The binder covered one face of a cold-shock DNA-binding domain protein from Brevibacterium: a sheet of strands with exposed aromatic side chains, bordered by charged residues and an arginine-bearing loop.

Target sequence: MPVGRVKWFDQEKGFGFVTSDEGDMFLHQTALPDGVKVAPGTRLEFDVVDGRRGKQVLKARLIDAVKRNRDPKKTADMIDDVITLLEDTSAGLRQGRFPDPVFSNKVAEVLRHIADDLEG

Starting binder, a 93-residue minibinder: SKEKDEKEFEAFVREANKRLSKMSIKQLEEAKEKAKARFYNENMRRLREAAAAFGSDKKRMYDEAARAYEKGGREIDAFWDIADKKIAEKKNQ

Here is the predicted structure of the unmutated complex.
Amino acid sequence: MPVGRVKWFDQEKGFGFVTSDEGDMFLHQTALPDGVKVAPGTRLEFDVVDGRRGKQVLKARLIDAVKRNRDPKKTADMIDDVITLLEDTSAGLRQGRFPDPVFSNKVAEVLRHIADDLEG
Amino acid sequence: SKEKDEKEFEAFVREANKRLSKMSIKQLEEAKEKAKARFYNENMRRLREAAAAFGSDKKRMYDEAARAYEKGGREIDAFWDIADKKIAEKKNQ
Repeated sequence: MPVGRVKWFDQEKGFGFVTSDEGDMFLHQTALPDGVKVAPGTRLEFDVVDGRRGKQVLKARLIDAVKRNRDPKKTADMIDDVITLLEDTSAGLRQGRFPDPVFSNKVAEVLRHIADDLEG
Repeated sequence: SKEKDEKEFEAFVREANKRLSKMSIKQLEEAKEKAKARFYNENMRRLREAAAAFGSDKKRMYDEAARAYEKGGREIDAFWDIADKKIAEKKNQ
């Protein structure tokens, strides 16, 4: 089942966008469980439908950070790894090179995971 | 304005009817897929640009993306409905 994060959501208009490994998608409030509110950064698990307007989120549910198995030593190891990746990325950028999208997406995913661990 | 938006939508519908009336079933199916792809790609472009922006530009650009999605979504819905109607008409000939 695809997972992603809310990039932006307009509470008054009742729609927004999520980012995921399958790309960015439209999220309408009717895809959310009754009474559920979302904000930028909210994690969701969902189905995807590819309709006339492109990919859209279907039947979303919240993913609780508590489901993650947190271990301070593992989190520290991830931080050490990402430091190396960011140093390489910074060096390339200074030479005028942007990383390829696959690499960029992997780094972003690790950064999000670290952020979740630190927030608790 | 709402009044300007409605006039633009009405013009879109008129032009879509005119253009789609000249198409074969195969061309109508292709036009539907091209319209879907163009709409989706434009929306993703706006979202990527908004994500890269900072401060008040980020909020403004997300607001613009939302408006474009609403306006374009209404247009693609109408475009697909018109195309499907014309496909059905041609299948009854």

All structures and outcomes here are computational predictions, and none was measured in an experiment. Each mutant was compared with the parent, the best design up to that point.

## Mutant 1: positions 47 and 51

Leu47Gln + Ala51Leu altered the binder's second helix, where Leu47 rested on target Phe17 and Ala51 grazed target Lys7. The calculation disfavored the pair. Gln47 kept the Phe17 contact and hydrogen-bonded to target Trp8, while Leu51 still only brushed Lys7. A polar amide may have suited this aromatic patch less than leucine, even with a hydrogen bond.

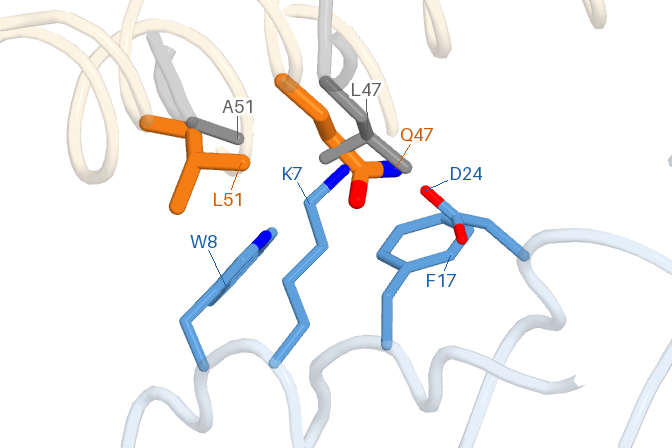
Leu47Gln + Ala51Leu near target Lys7, Trp8 and Phe17, with old side chains gray, new ones orange and target residues blue. Each close-up shows one of several predicted models, with close polar atoms joined by dashes; some don't hold up in repeat predictions, and the text doesn't count them.

## Mutant 2: positions 40, 47 and 66

Tyr40Asp + Leu47Glu + Ala66Met replaced a hydrogen bond donor to the target's Asp24 backbone, the leucine on target Phe17, and an alanine against target Trp8 and Phe15. Predicted binding was severely impaired, and no reliable complex emerged. Carboxylates facing an acidic residue and an aromatic ring were plausible liabilities.

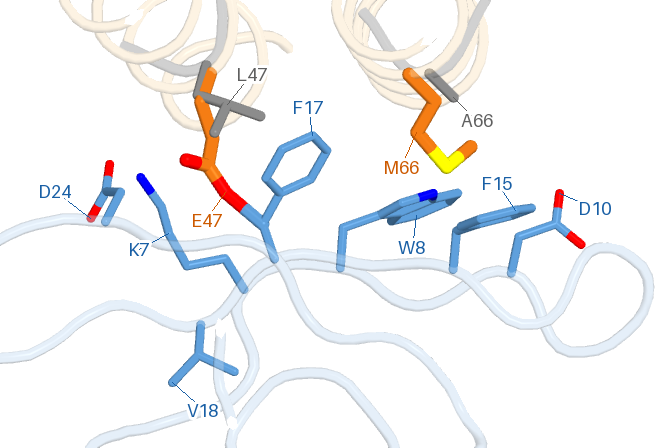
Ala66Met and Leu47Glu beside target Trp8, Phe15 and Phe17.

## Mutant 3: positions 44 and 69

Before Met44Gln + Tyr69Val, the methionine lay against target Asp24 and the tyrosine, on the third helix, against target Phe26. This mutant was predicted to impair binding. Gln44 still met Asp24, and Val69 touched target Phe17 as well as Phe26. The contacts left the loss unexplained, though valine offers less surface than a ring.

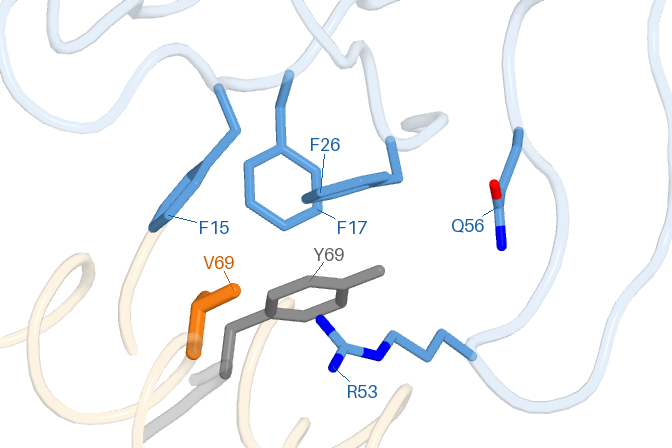
Tyr69Val among target Phe15, Phe17 and Phe26.

## Mutant 4: positions 62, 73 and 77

In Tyr62Leu + Gly73Ile + Asp77Phe, the tyrosine had packed against target Trp8. Both Gly73 and Asp77 had made backbone hydrogen bonds with the target's loop, and Asp77 a salt bridge with its Arg53. The calculation strongly disfavored the mutant and could not place it reliably. Losing a charge pair while adding bulk beside the loop may have contributed.

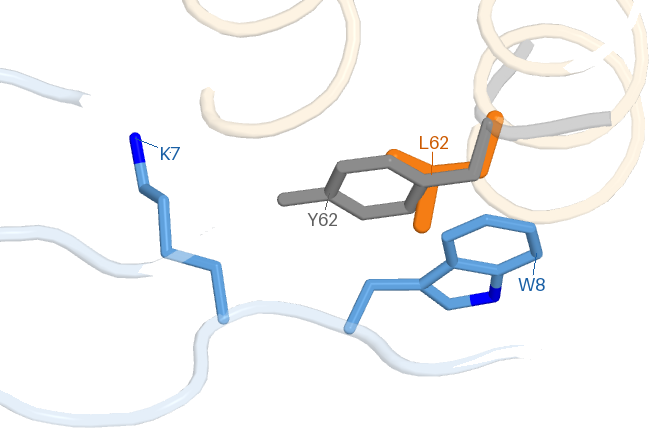
Tyr62Leu near target Lys7 and Trp8, with the mutant laid onto the parent's pose.

## Mutant 5: positions 43, 48 and 76

Asn43Glu + Arg48His + Ile76Val involved peripheral residues: the first two had no stable target contact, and Ile76 only skimmed target Arg52 and Arg53. The set was predicted to improve binding and became the parent.

Val76 settled against Arg52, His48 lightly touched target Asp24, and Glu43 had no steady partner. The binder's unchanged Asp84 also gained a salt bridge with Arg52. Better engagement of that arginine was a likely reason, although no single change could be credited.

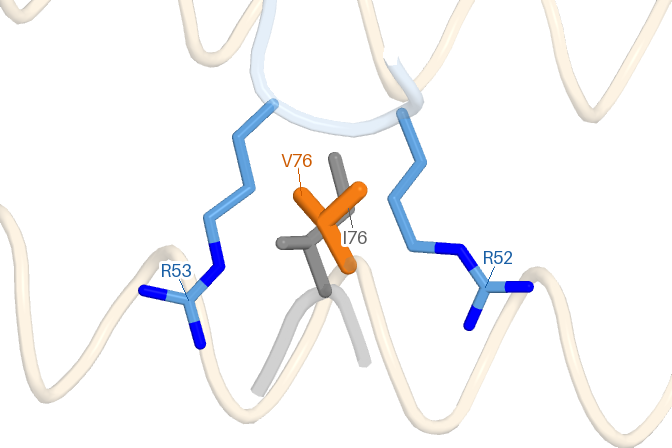
Ile76Val beside target Arg52 and Arg53.

## Mutant 6: positions 69 and 74

Tyr69Ala + Arg74Gln removed a ring lying on target Phe26 and Arg53, along with an arginine that just reached Arg53. The result was heavily disfavored by the calculation. Both new residues made only glancing contact with Arg53. Since position 74 was marginal either way, the lost tyrosine packing seemed the likelier cause.

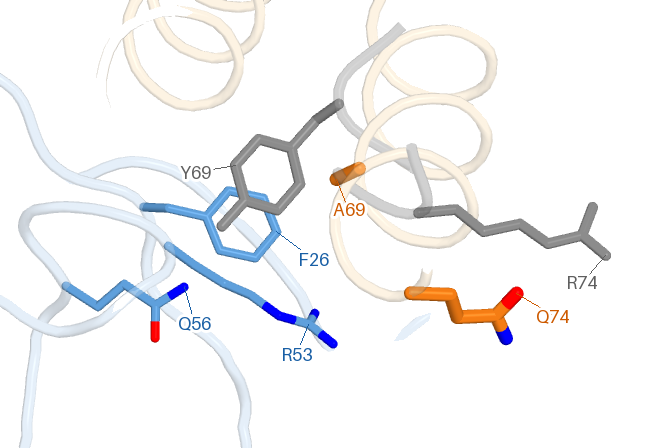
Tyr69Ala + Arg74Gln near target Phe26, Arg53 and Gln56.

## Mutant 7: positions 39, 62 and 69

Phe39Ala + Tyr62His + Tyr69Thr changed aromatic residues that had contacted target Arg53, Trp8, and Phe26 plus Arg53, respectively. A large drop in binding was predicted, with no trustworthy pose. Broad rings pack well against other rings and against arginine's flat guanidinium group, so shrinking all three probably removed too much surface.

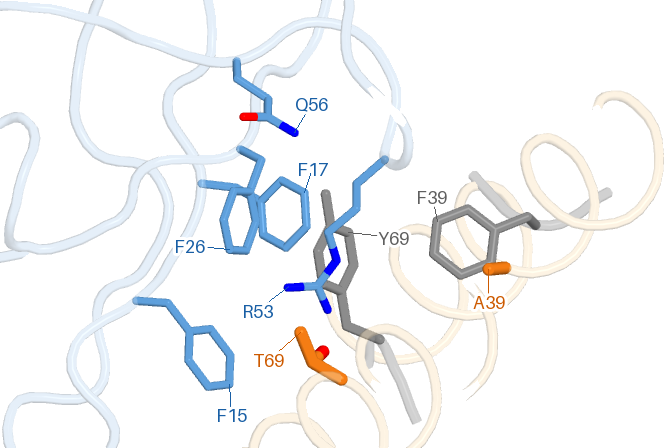
Tyr69Thr and Phe39Ala near target Phe17, Phe26 and Arg53.

## Mutant 8: positions 36, 47 and 63

Next came Lys36Tyr + Leu47Ala + Asp63Trp. Lys36 had formed a salt bridge with target Asp50, hydrogen-bonded to the target's Gly51 backbone and lain along the loop. Leu47 had covered target Phe17, and Asp63 had sat near the like-charged target Asp10.

The calculation strongly disfavored this combination and left its placement uncertain. Any relief of repulsion at position 63 was apparently outweighed, perhaps by losing the lysine's charge and the leucine's packing.

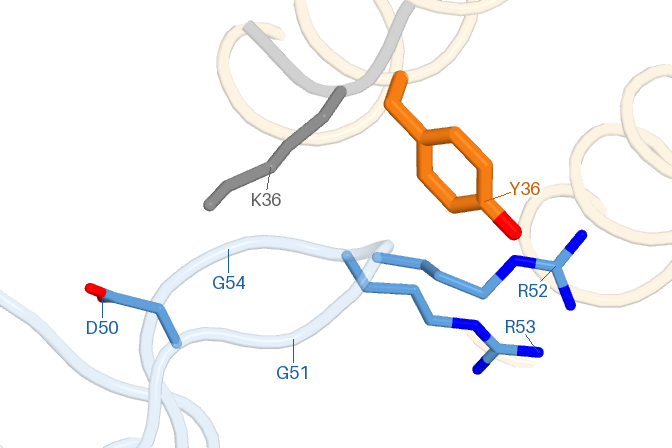
Lys36Tyr beside the target stretch from Asp50 to Gly54.

## Mutant 9: positions 36, 47 and 77

Lys36Met + Leu47Glu + Asp77Asn replaced the salt-bridge partners of target Asp50 and Arg53, plus the leucine on target Phe17. These changes were predicted to impair binding greatly, and no dependable pose was found. Methionine and asparagine roughly preserve shape but drop the charges, which hinted that shape was insufficient, though Glu47 could also have been responsible.

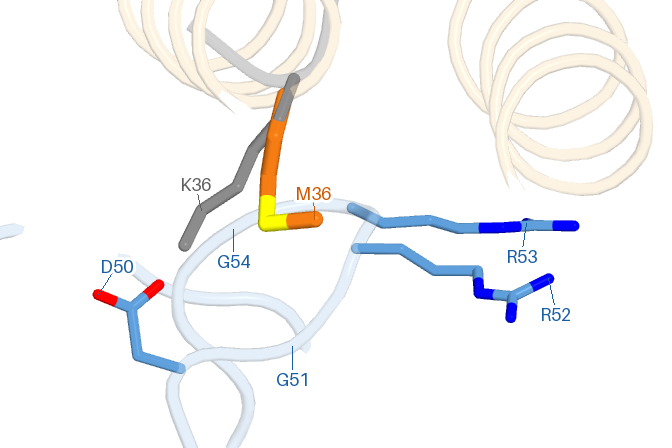
Lys36Met near target Asp50 and Gly51, with the mutant laid onto the parent's pose.

## Mutant 10: positions 39, 40 and 66

For Phe39Asp + Tyr40Gln + Ala66Met, the parent had Phe39 on target Arg53 and Ala66 on target Phe15. Tyr40 bonded to the target's Asp24 backbone and leaned on its Gly54 and Lys55. The mutant was sharply disfavored by the calculation, without a credible complex. Aspartate could in principle pair with Arg53, but that evidently did not offset the rest, possibly the loss of both rings or crowding by methionine.

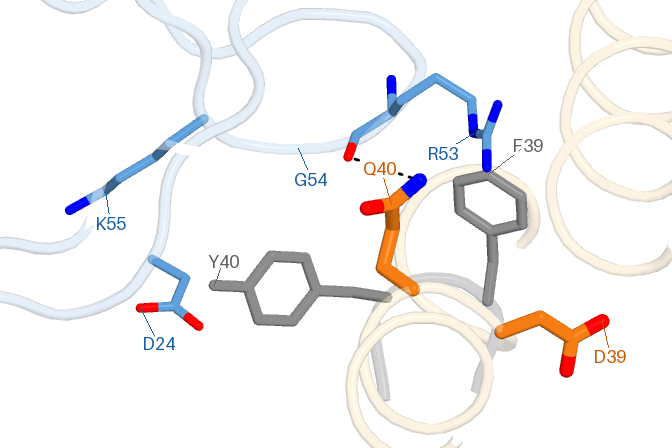
Tyr40Gln and Phe39Asp near target Asp24, Arg53, Gly54 and Lys55.

## Mutant 11: positions 56 and 73

Ser56Lys + Gly73Ser changed a serine with no lasting target contact and a glycine whose backbone hydrogen-bonded to target Arg53. The calculation strongly favored the pair, which was carried forward into the new parent.

Ser73 now packed against Arg53, while Lys56 stayed clear of the target. Binder Tyr69 traded packing on Arg53 for a hydrogen bond to it, Leu47 reached target Trp8, and Ala66 left target Phe15. A small side chain may have seated the loop better, and serine is also less flexible than glycine. An indirect contribution from Lys56 could not be excluded.

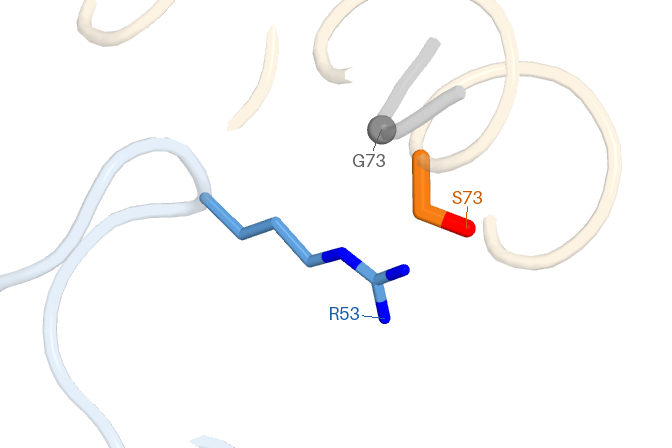
Gly73Ser next to target Arg53.

## Mutant 12: positions 39 and 70

Phe39Tyr + Glu70Trp altered a ring touching target Phe26 and Arg53 and a glutamate paired with target Lys13. Binding was predicted to suffer badly. Tyr39 kept the same partners, but Trp70 lay against target His28, giving up the salt bridge, and binder Tyr69 lost its hydrogen bond to Arg53. These polar losses probably outweighed the gains, which included a salt bridge from binder Asp77 to target Arg52.

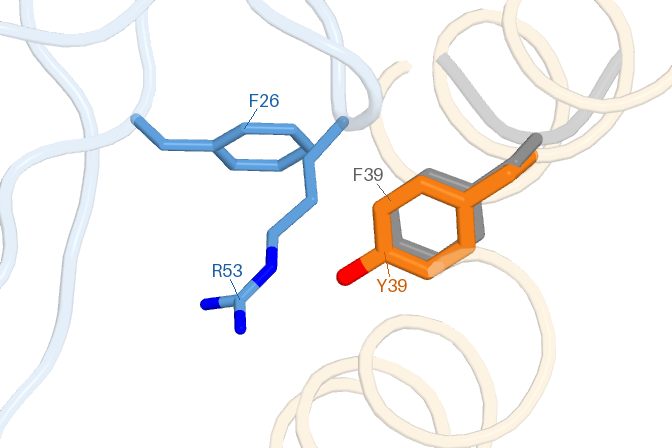
Phe39Tyr beside target Phe26 and Arg53.

## Mutant 13: positions 36, 43 and 66

Lys36Tyr + Glu43Asp + Ala66Leu replaced the lysine bound to target Asp50 and Gly51, a glutamate that now rested on target Phe26, and an alanine against target Lys13. The calculation disfavored them by a wide margin and gave no convincing pose. The missing lysine charge was again a suspect, as was extra bulk at position 66.

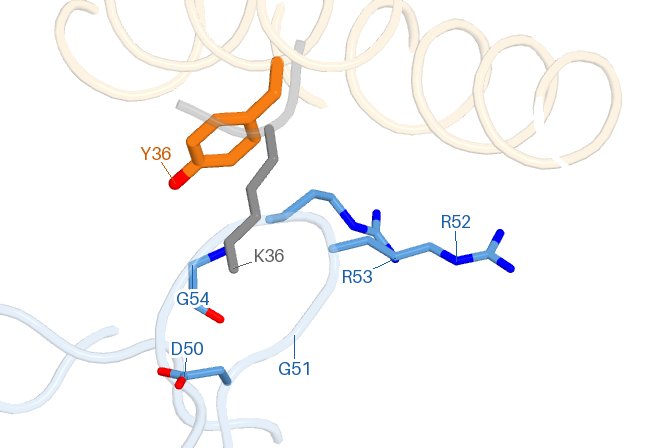
Lys36Tyr near target Asp50, Gly51 and Arg52.

## Mutant 14: positions 47 and 62

Leu47Val + Tyr62His changed residues that both lay on target Trp8 and Phe17, with Leu47 also reaching target Phe26. The pair was predicted to impair binding. Val47 exchanged Phe26 for target Phe15, and His62 hydrogen-bonded to Trp8 but lost Phe17. Binder Phe39 also left Phe26, and Tyr69 lost its bond to target Arg53. The smaller side chains seemed to shift the fit, and as in mutant 1, a hydrogen bond to Trp8 did not compensate.

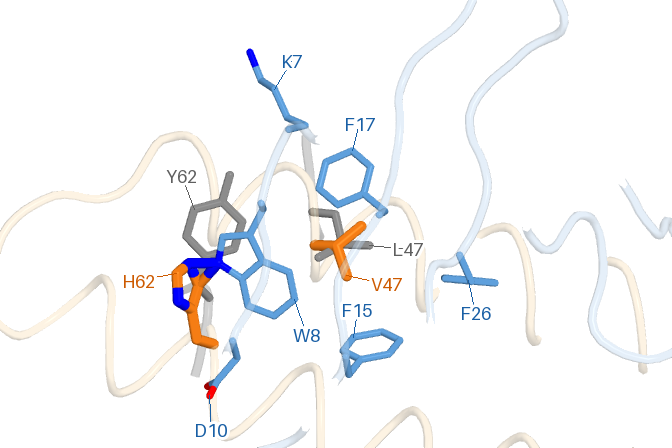
Leu47Val + Tyr62His among target Trp8, Phe15, Phe17 and Phe26.

## Mutant 15: positions 36 and 40

Lys36Gly + Tyr40Ile removed the lysine linked to target Asp50 and Gly51, and the tyrosine that bonded to the target's Asp24 backbone and touched its Phe26 and Gly54. The calculation came out firmly against the mutant, with a large loss and no secure placement. Neither replacement could supply those side-chain hydrogen bonds, which probably helped position the second helix.

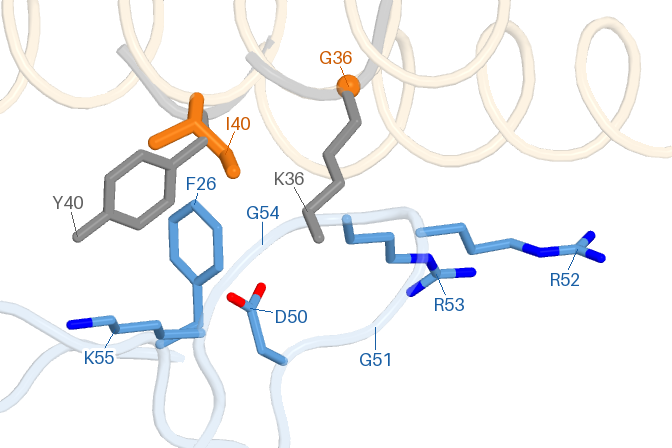
Tyr40Ile and Lys36Gly near target Phe26, Asp50 and Gly54, with the mutant laid onto the parent's pose.

## Mutant 16: positions 36 and 69

Lys36Phe + Tyr69Asp changed the same lysine and a tyrosine that by now packed on target Phe15, Phe26 and His28 and hydrogen-bonded to target His28, Arg53 and Gln56. It was predicted to impair binding severely. The modelled binder moved elsewhere, with Phe36 on target Met78 and His113, and Asp69 paired with target Lys106 but close to the like-charged Glu109. The move suggested that the original site had lost important anchors.

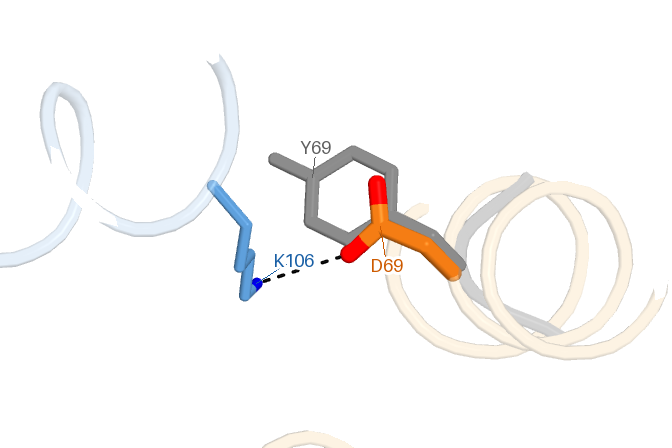
Tyr69Asp near target Lys106, with the parent laid onto the new pose.

## What this target wants from a binder

The best design was mutant 11, carrying Asn43Glu + Arg48His + Ser56Lys + Gly73Ser + Ile76Val. It was strongly favored over the start and had a confidently predicted interface.

Final sequence: SKEKDEKEFEAFVREANKRLSKMSIKQLEEAKEKAKARFYNEEMRRLHEAAAAFGKDKKRMYDEAARAYEKGSREVDAFWDIADKKIAEKKNQ

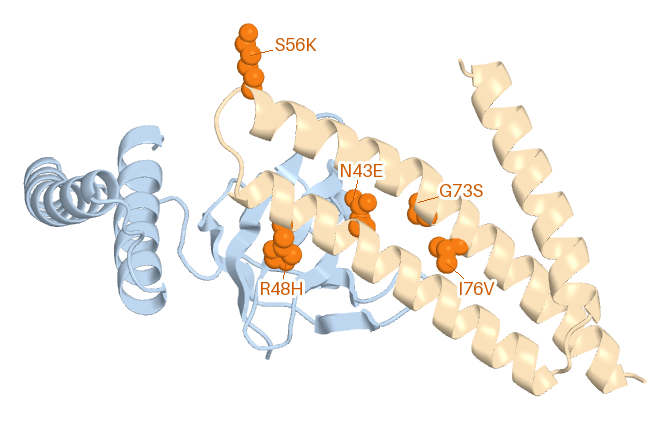
The final complex, with the target pale blue, the binder pale orange and side chains that differ from the start as orange spheres.

Every mutant combined changes, so preferences at single positions remained inferences. Over the target's Trp8, Phe15, Phe17 and Phe26, the predictions favored broad hydrophobic coverage from binder Phe39, Met44, Leu47, Tyr62 and Tyr69. Tyrosine at 40 and 69 combined packing with hydrogen bonding.

Around that patch, they favored complementary charges: binder Lys36 against target Asp50, Glu70 against target Lys13, and Asp77, Asp81 and Asp84 against the target's Arg52 and Arg53. Binder Trp80 covered Arg52, and a small serine at 73 fitted beside Arg53.

The predictions disfavored every mutant that removed Lys36, made Leu47 smaller or polar, replaced an interface tyrosine, or put a bulky side chain at 66 or 73. Both predicted gains came from modest changes that left the aromatic and charged anchors in place.